# Mutating an antibody Fv against a TusA-related sulfurtransferase

A tyrosine stood out from a strand of the target, a bacterial TusA-related sulfurtransferase, among small hydrophobic residues and charged side chains. The starting antibody Fv met this surface with its heavy-chain loops, while light-chain CDR-L1 reached a neighboring loop and helix. Every structure and outcome here was computed, and no binding was measured.

Target: MAIHYLDMLGEICPHPLHMAQAKMDKLKSGDVLVIESDFSRSVRNLLAWADKQGYKFDVEEVEKGIWQVKITKC

Starting Fv: VH: QVQLQETGGGLVQPGGSMKISCVTSGFTYKYRPMSWVRQSPGKGLEWVAEIIKFINLITTYYAPSVKGRFTVSRDDSQNMVYLQMNNLRAEDTGIYYCAQKKSFKYGMEYWGQGTTVTVSS VL: DIVLTQTPLTLPVSPGQRATISCRASQSLDDFGNIYLNWYQQKPGQPPKLLVHAASKLASGVPARFSGSGSGTDFTLTIHPVEPEDFATYYCQQTTDYPLTFGGGTKLEIK

Modelled complex:
């Protein structure tokens, strides 16, 4: 299990989903992508996308206005 | 304001063990990475270890020079990070800083004042 | 391991002048437009202080006379004009990949 990080602070649509997909395409099964974002719409879109892909995910607001999204590649 | 303070340094013989600690005060975010960085006159700054808490996952990383000998751990209820150092060598001598990163790939924004570890006969 | 090579080792400069410090990485520090190169200042008896993150973004409270630039493998910290309080040792650091590594340092000295 390798852990990869994607910094999305300050990123707004439409780039966040493309960045996440490109990163996930390079991961192996069981690898984890951790994303930090300060834009709640991007977080919602990432979760919907991860769900559609069948990826396991968790989300938490780790600081005021900052969310961590953890996506596991199945 | 985040403040970091290291304790537990001192003199130890080669092959010995020592545990050093870092306490955080001020407003602390449990998901921020915590690192140990050491400094000796001969080597400058050397990153030693890092502990990161993600959602439902705690991960540790080690420099090759200490892997297998050092263990980083945390106790969030006490706002503490620890570095257990075993099988110490003369080259482990230095000032040990704890540092906090804002995020996984960010620079080390907050630093403690350091604690001195001396490995000598 | 990513090796960072700083030049020069020692940089004599007079107050009011420009100081330029170089950091070269053994492999690219870019990832999707993010650059994982940091700069620190350290004065004797003190811990390091973060000056620049992401190659070019000043840390909070850092004066505008400091600037960082570069991408890929070649990075520069510039101080202009140099002030008396700027005489210190400067380190670059990469956070692209583990192990995290620092450059060897550049000592900025009064000329």
């Amino acid at each position: 299990m390798a852990i990869h990080y994607l910094d999305m602070l300050g990123e707004i649509c439409p780039h966040p989903l493309h960045m996440a997909q490109a990163k996930m395409d390079k991961l192996k099964s069981g690898d984890v992508l951790v994303i930090e974002s300060d834009f709640s719409r991007s977080v919602r879109n990432l979760l919907a996308w991860a769900d559609k892909q069948g990826y396991k995910f968790d989300v938490e607001e780790v600081e005021k206005g900052i969310w961590q999204v953890k996506i596991t590649k199945c | 304001q985040v403040q970091l303070q290291e304790t537990g340094g001192g003199l130890v013989q080669p092959g010995g063990s020592m545990k050093i600690s870092c306490v955080t005060s001020g407003f602390t975010y449990k998901y921020r990475p915590m690192s140990w960085v050491r400094q000796s006159p001969g080597k400058g700054l050397e990153w030693v270890a890092e502990i990161i808490k993600f959602i439902n996952l705690i991960t540790t990383y080690y420099a090759p020079s200490v892997k297998g000998r050092f263990t980083v751990s945390r106790d969030d209820s006490q706002n503490m990070v620890y570095l257990q150092m075993n099988n110490l060598r003369a080259e482990d001598t230095g000032i040990y800083y704890c540092a906090q990163k804002k995020s996984f790939k960010y620079g080390m924004e907050y630093w403690g004042q350091g604690t001195t570890v001396t490995v000598s006969s | 391991d990513i090796v960072l090579t700083q030049t020069p080792l020692t940089l004599p400069v007079s107050p009011g002048q420009r100081a330029t410090i170089s950091c070269r990485a053994s492999q690219s520090l870019d990832d999707f437009g993010n650059i994982y190169l940091n700069w620190y200042q350290q004065k004797p008896g003190q811990p390091p202080k973060l000056l620049v993150h992401a190659a070019s973004k000043l840390a909070s409270g850092v004066p505008a006379r400091f600037s960082g630039s570069g991408s890929g493998t070649d990075f520069t910290l510039t101080i202009h004009p140099v002030e008396p309080e700027d005489f210190a040792t400067y380190y670059c650091q990469q956070t692209t990949d583990y192990p995290l590594t620092f450059g060897g340092g550049t000592k900025l000295e009064i000329k």

Numbering is sequential along each chain, and the baseline is the best design at the time of each trial.

## 1. Heavy-chain I55D and S103D

In CDR-H2, I55 packed against target D58, V59, E60 and Q68, with backbone hydrogen bonds to Q68 and K70; S103 in CDR-H3 grazed target Y5 and E36. The double mutant scored far below the baseline. It could not be placed reliably on the target, perhaps because both aspartates were introduced near acidic residues.

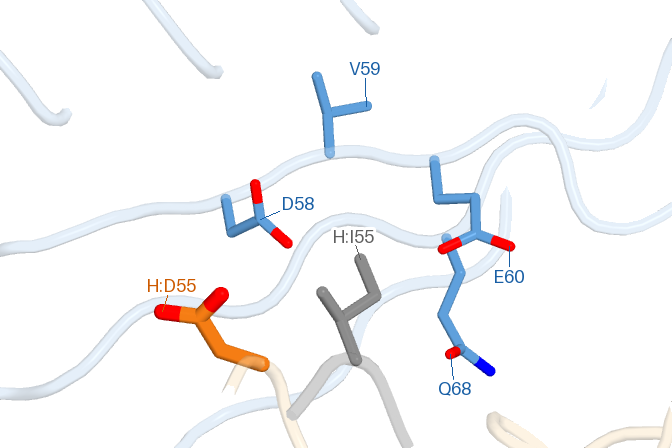
Heavy-chain I55D with target D58, V59, E60 and Q68; close-ups show old side chains in gray, new ones in orange and target residues in blue. Throughout, dashed lines are the polar contacts of just the one model drawn; a bond that most other predictions lack is treated as absent in the text.

## 2. Light-chain N34K and Y98F

N34 in CDR-L1 hydrogen-bonded to the backbone of target D7, while Y98 in CDR-L3 had no consistent contact. Predicted affinity rose, and both mutations entered the baseline. K34 formed salt bridges with target D7 and E11 and hydrogen-bonded to the L9 backbone; F98 stayed clear. A long, positive side chain plausibly suited this acidic patch, though neither mutation was tested alone.

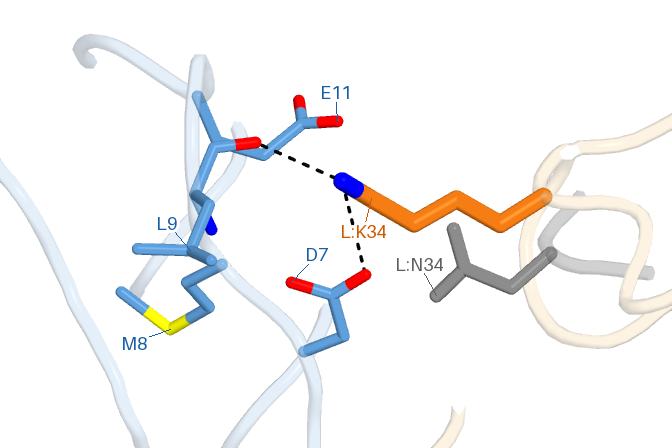
Light-chain N34K with target D7, M8, L9 and E11.

## 3. Heavy-chain I55Y and light-chain D31V

I55 lay against target D58 to E60 and Q68, and D31 formed a salt bridge with K23 on the target helix. This pair underperformed in silico and was dropped. Y55 packed against D58 and K70 but lost the V59 and E60 contacts, while V31 found no partner. Either the bulky ring or the missing charge could have been responsible.

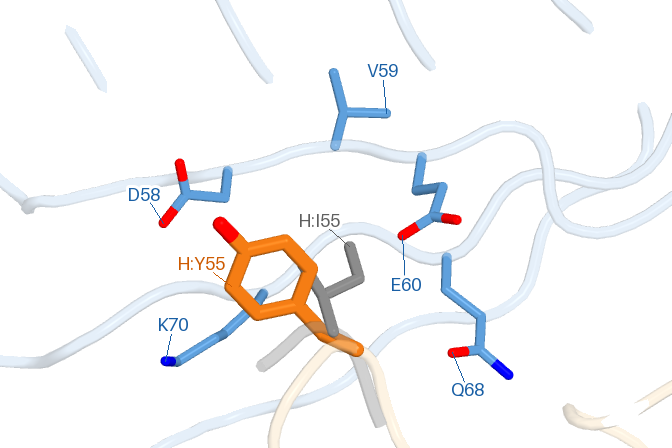
Heavy-chain I55Y with target D58, V59, E60, Q68 and K70.

## 4. Heavy-chain Y31N and F54I

Y31 in CDR-H1 hydrogen-bonded to target E60 and leaned on V62, while F54 covered target I3, V34 and Q68. The result was a predicted gain, and both mutations were kept. N31 retained V62 and hydrogen-bonded to Q68, and I54 settled against Y5 and V34. Heavy-chain I52, T59 and Y61 also gained contacts with target Y5, suggesting that the smaller side chains together let the heavy chain close around it.

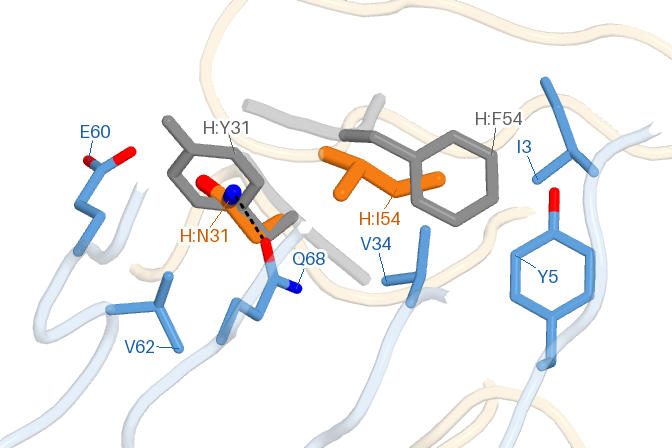
Heavy-chain F54I and Y31N with target I3, Y5, V34, E60, V62 and Q68.

## 5. Heavy-chain L57D

L57 in CDR-H2 rested on target I3. The mutant outperformed the baseline in silico and replaced it. D57 only brushed target K70, while heavy-chain I54 picked up I3 and N31 lost its hydrogen bond to Q68. A negative charge near the lysine may have helped, although no salt bridge appeared in this model.

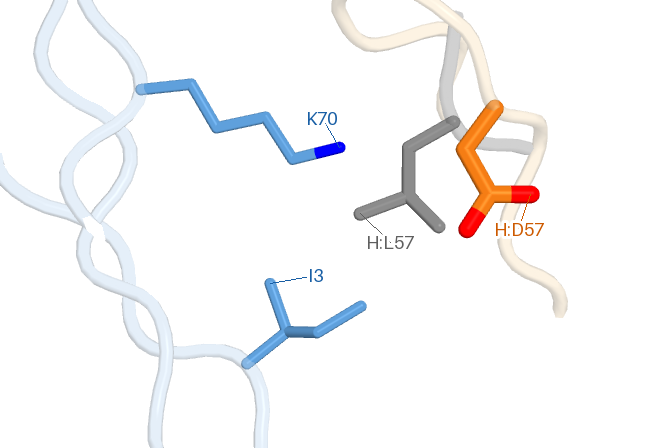
Heavy-chain L57D with target I3 and K70.

## 6. Heavy-chain Y106G

Y106 in CDR-H3 packed against target D7. The glycine variant scored above the baseline and was carried forward. G106 made no lasting contact, but heavy-chain D57 now formed a salt bridge with target K70, and N31 regained its hydrogen bond to Q68. A few other contacts disappeared. Removing the ring may have let the Fv seat better, so that the benefit arose elsewhere in the interface.

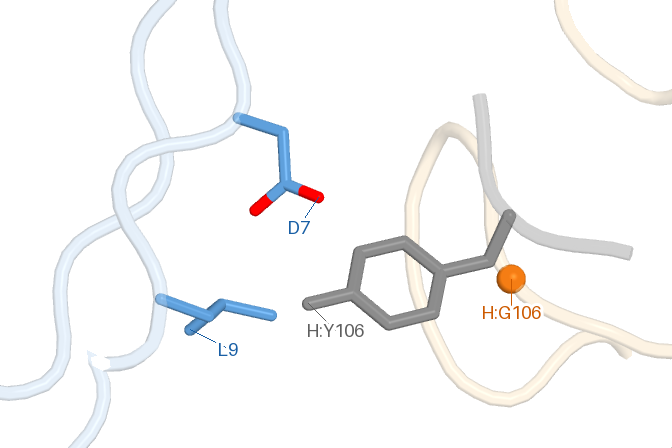
Heavy-chain Y106G with target D7 and L9.

## 7. Heavy-chain Y29H and N31K

In CDR-H1, Y29 lay on target E63, while N31 touched V62 and hydrogen-bonded to Q68. Predicted affinity fell, so the baseline stood. K31 formed a salt bridge with target E60, but H29 lost E63, and heavy-chain I55 stopped packing against E60 and Q68. The new charge pair apparently did not make up for those losses.

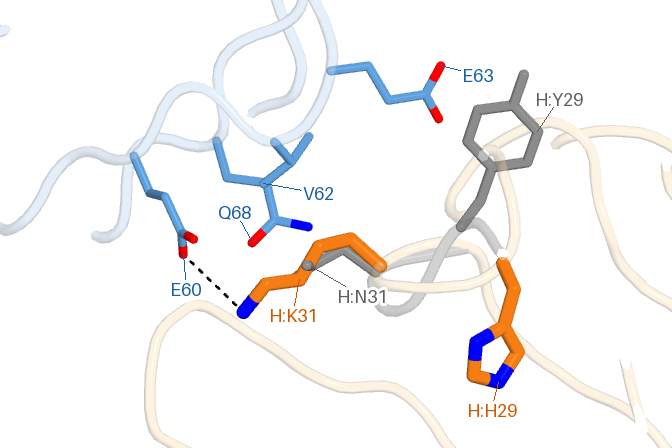
Heavy-chain N31K and Y29H with target E60, V62, E63 and Q68.

## 8. Heavy-chain D57E and T59S

D57 paired with target K70, and T59 packed against target I3. The two conservative mutations brought a large predicted loss. E57 kept the salt bridge, but S59, lacking threonine's methyl group, only skimmed I3 and Y5. Heavy-chain I55 lost its backbone hydrogen bond to Q68, and light-chain K34 its salt bridge to D7. Small changes in side-chain size may have shifted the whole Fv.

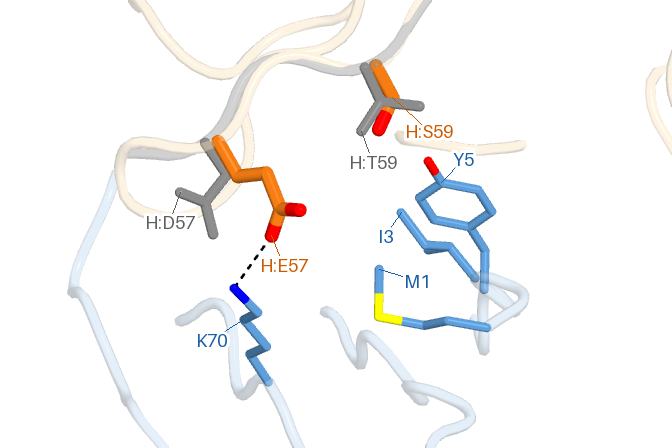
Heavy-chain T59S and D57E with target M1, I3, Y5 and K70.

## 9. Light-chain D31E

D31 held a salt bridge to target K23. The mutant scored about level with the baseline and was not adopted. E31 made the same bridge, suggesting that this position could accommodate an extra methylene while the charge remained.

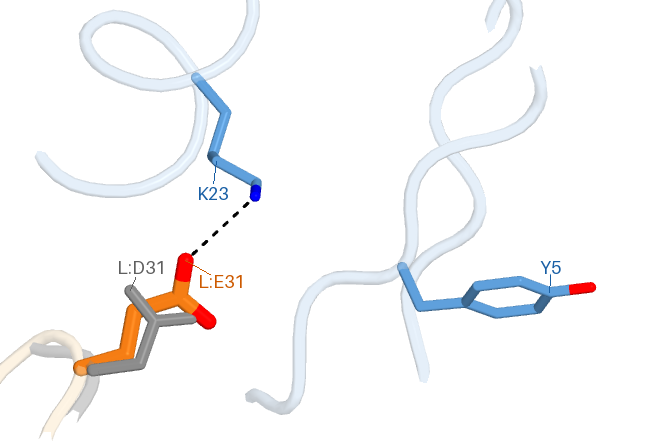
Light-chain D31E with target Y5 and K23.

## 10. Heavy-chain I52F and I54L

Both isoleucines packed against target Y5, and I54 also reached V34. Predicted affinity fell sharply. F52 still met Y5, but L54 kept only V34, and heavy-chain N31 and I55 both lost their hydrogen bonds to target Q68. Both replacements were hydrophobic, so the likelier problem was their size or branching.

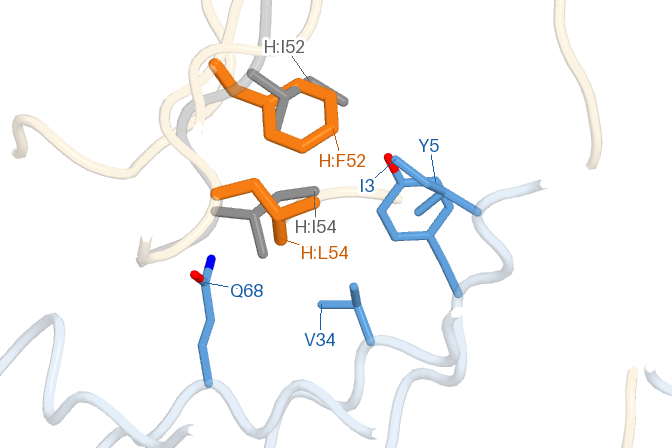
Heavy-chain I54L and I52F with target I3, Y5, V34 and Q68.

## 11. Heavy-chain N31D and D57R

N31 contacted target V62 and Q68, while D57 was paired with target K70. This variant scored far below the baseline. D31 ended up near target E60 and R57 near K70, so each faced a like charge. Repulsion, together with the lost hydrogen bond and salt bridge, probably explained the result.

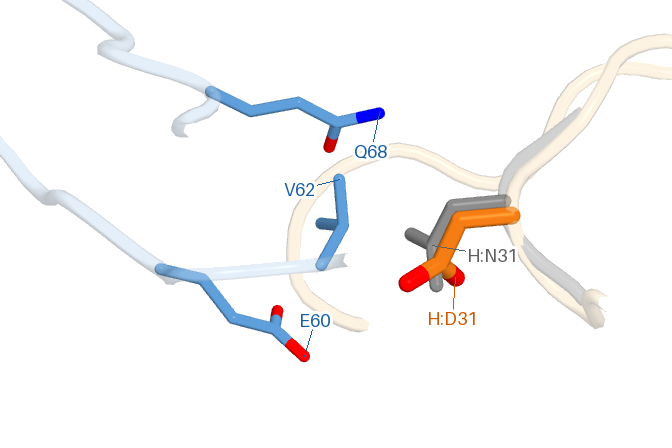
Heavy-chain N31D with target E60, V62 and Q68.

## 12. Heavy-chain K53R and light-chain K34L

K53 sat at the fringe of target Q68, whereas K34 bridged target D7 and E11 and bonded to the L9 backbone. The predicted loss was large. R53 remained peripheral, and L34 packed against E11 and M19 without any of the lysine's polar bonds. Their removal was the likelier cause, despite new CDR-H3 hydrogen bonds to D7, though the arginine may have contributed.

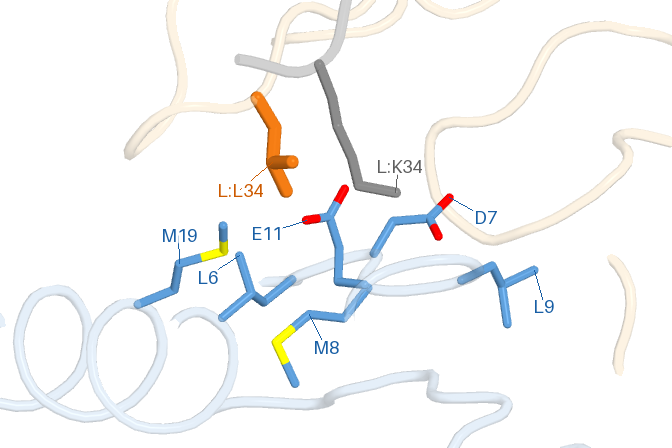
Light-chain K34L with target L6, D7, M8, L9, E11 and M19.

## 13. Heavy-chain R32F and light-chain F32W

R32 formed a salt bridge with target E63, and the light-chain phenylalanine nestled among target L6, M19, A22 and K23. In silico, the pair underperformed by a wide margin. Heavy-chain F32 hardly reached E63, and light-chain W32 retained only M19 and A22. Heavy-chain I55 also lost E60 and Q68. The lost salt bridge, an oversized ring against the helix, or both may have been to blame.

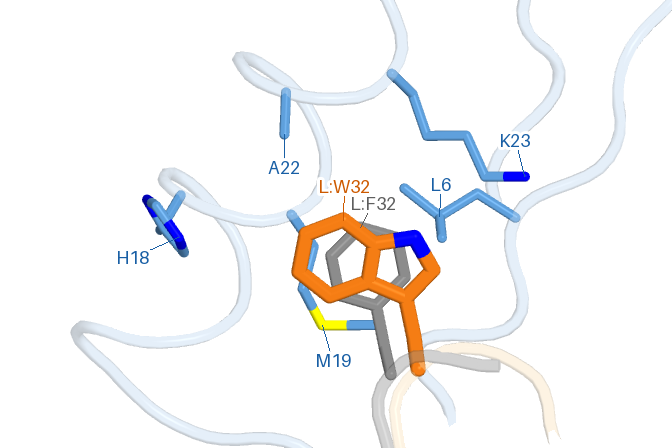
Light-chain F32W with target L6, H18, M19, A22 and K23.

## 14. Light-chain D31L

Here the aspartate paired with target K23 became a leucine. Predicted affinity fell steeply. L31 made no stable contact, and heavy-chain I52 and I54 came away from target Y5. Since glutamate had been tolerated, this single mutation suggested that the negative charge helped hold the Fv in position.

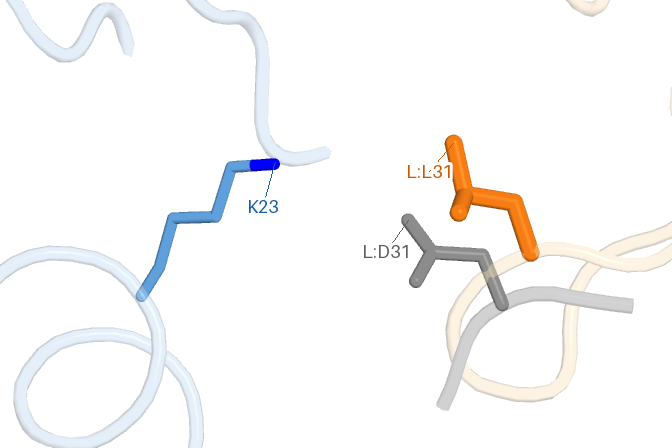
Light-chain D31L with target K23.

## 15. Heavy-chain R32K and S103W

R32 was paired with target E63, and S103 lightly touched target L9 and E36. The variant scored below the baseline. W103 packed against L9, E36 and I66, but K32 did not keep the salt bridge, and heavy-chain I52 and I54 lost Y5. The added surface seemed to come at the expense of established contacts.

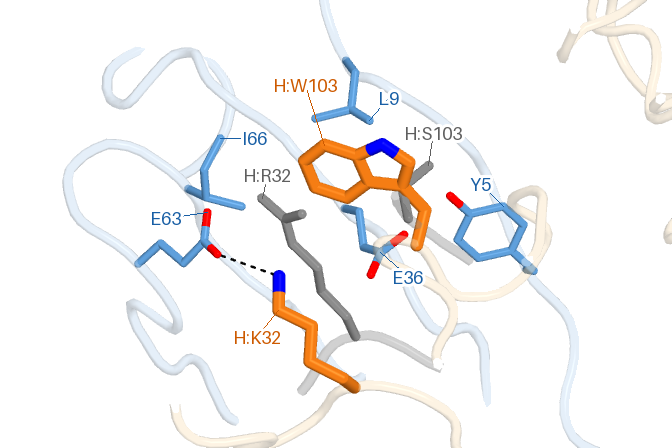
Heavy-chain S103W and R32K with target Y5, L9, E36, E63 and I66.

## The best design and what the target wants

The best design came from trial 6, combining heavy-chain Y31N, F54I, L57D and Y106G with light-chain N34K and Y98F. It scored far above the starting Fv, and its interface was confidently predicted.

Final Fv: VH: QVQLQETGGGLVQPGGSMKISCVTSGFTYKNRPMSWVRQSPGKGLEWVAEIIKIINDITTYYAPSVKGRFTVSRDDSQNMVYLQMNNLRAEDTGIYYCAQKKSFKGGMEYWGQGTTVTVSS VL: DIVLTQTPLTLPVSPGQRATISCRASQSLDDFGKIYLNWYQQKPGQPPKLLVHAASKLASGVPARFSGSGSGTDFTLTIHPVEPEDFATYYCQQTTDFPLTFGGGTKLEIK

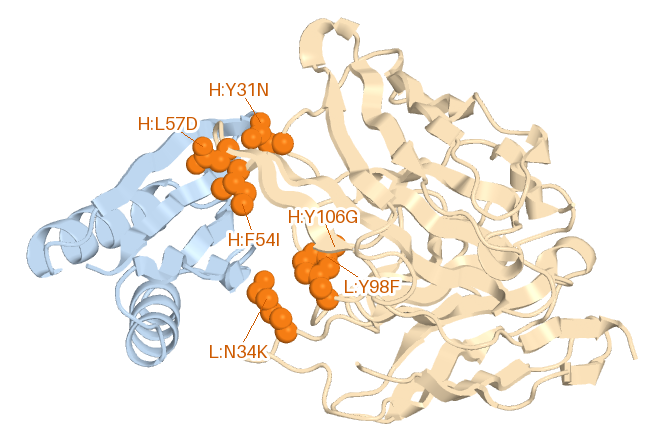
The final complex, with the target in pale blue, the binder in pale orange and side chains that differ from the start as orange spheres.

The predictions favored close packing around target Y5, supplied by heavy-chain I52, I54, Y61, F104 and K105, with T59 on neighboring I3. They also favored heavy-chain I55 along target D58 to E60, a neutral N31 bonding to Q68, Y29 against E63, and glycine over tyrosine at 106. Light-chain F32 covered the target helix.

Around this core, the models preferred complementary charges: light-chain K34 for target D7 and E11, an acid at light-chain 31 for K23, heavy-chain D57 for K70 and heavy-chain R32 for E63. They argued against removing these charges, placing like charges together, or adding bulk at heavy-chain 52, 55 and 103 or light-chain 32. Most of these preferences came from paired mutations; only those at heavy-chain 57 and 106 and light-chain 31 were tested singly.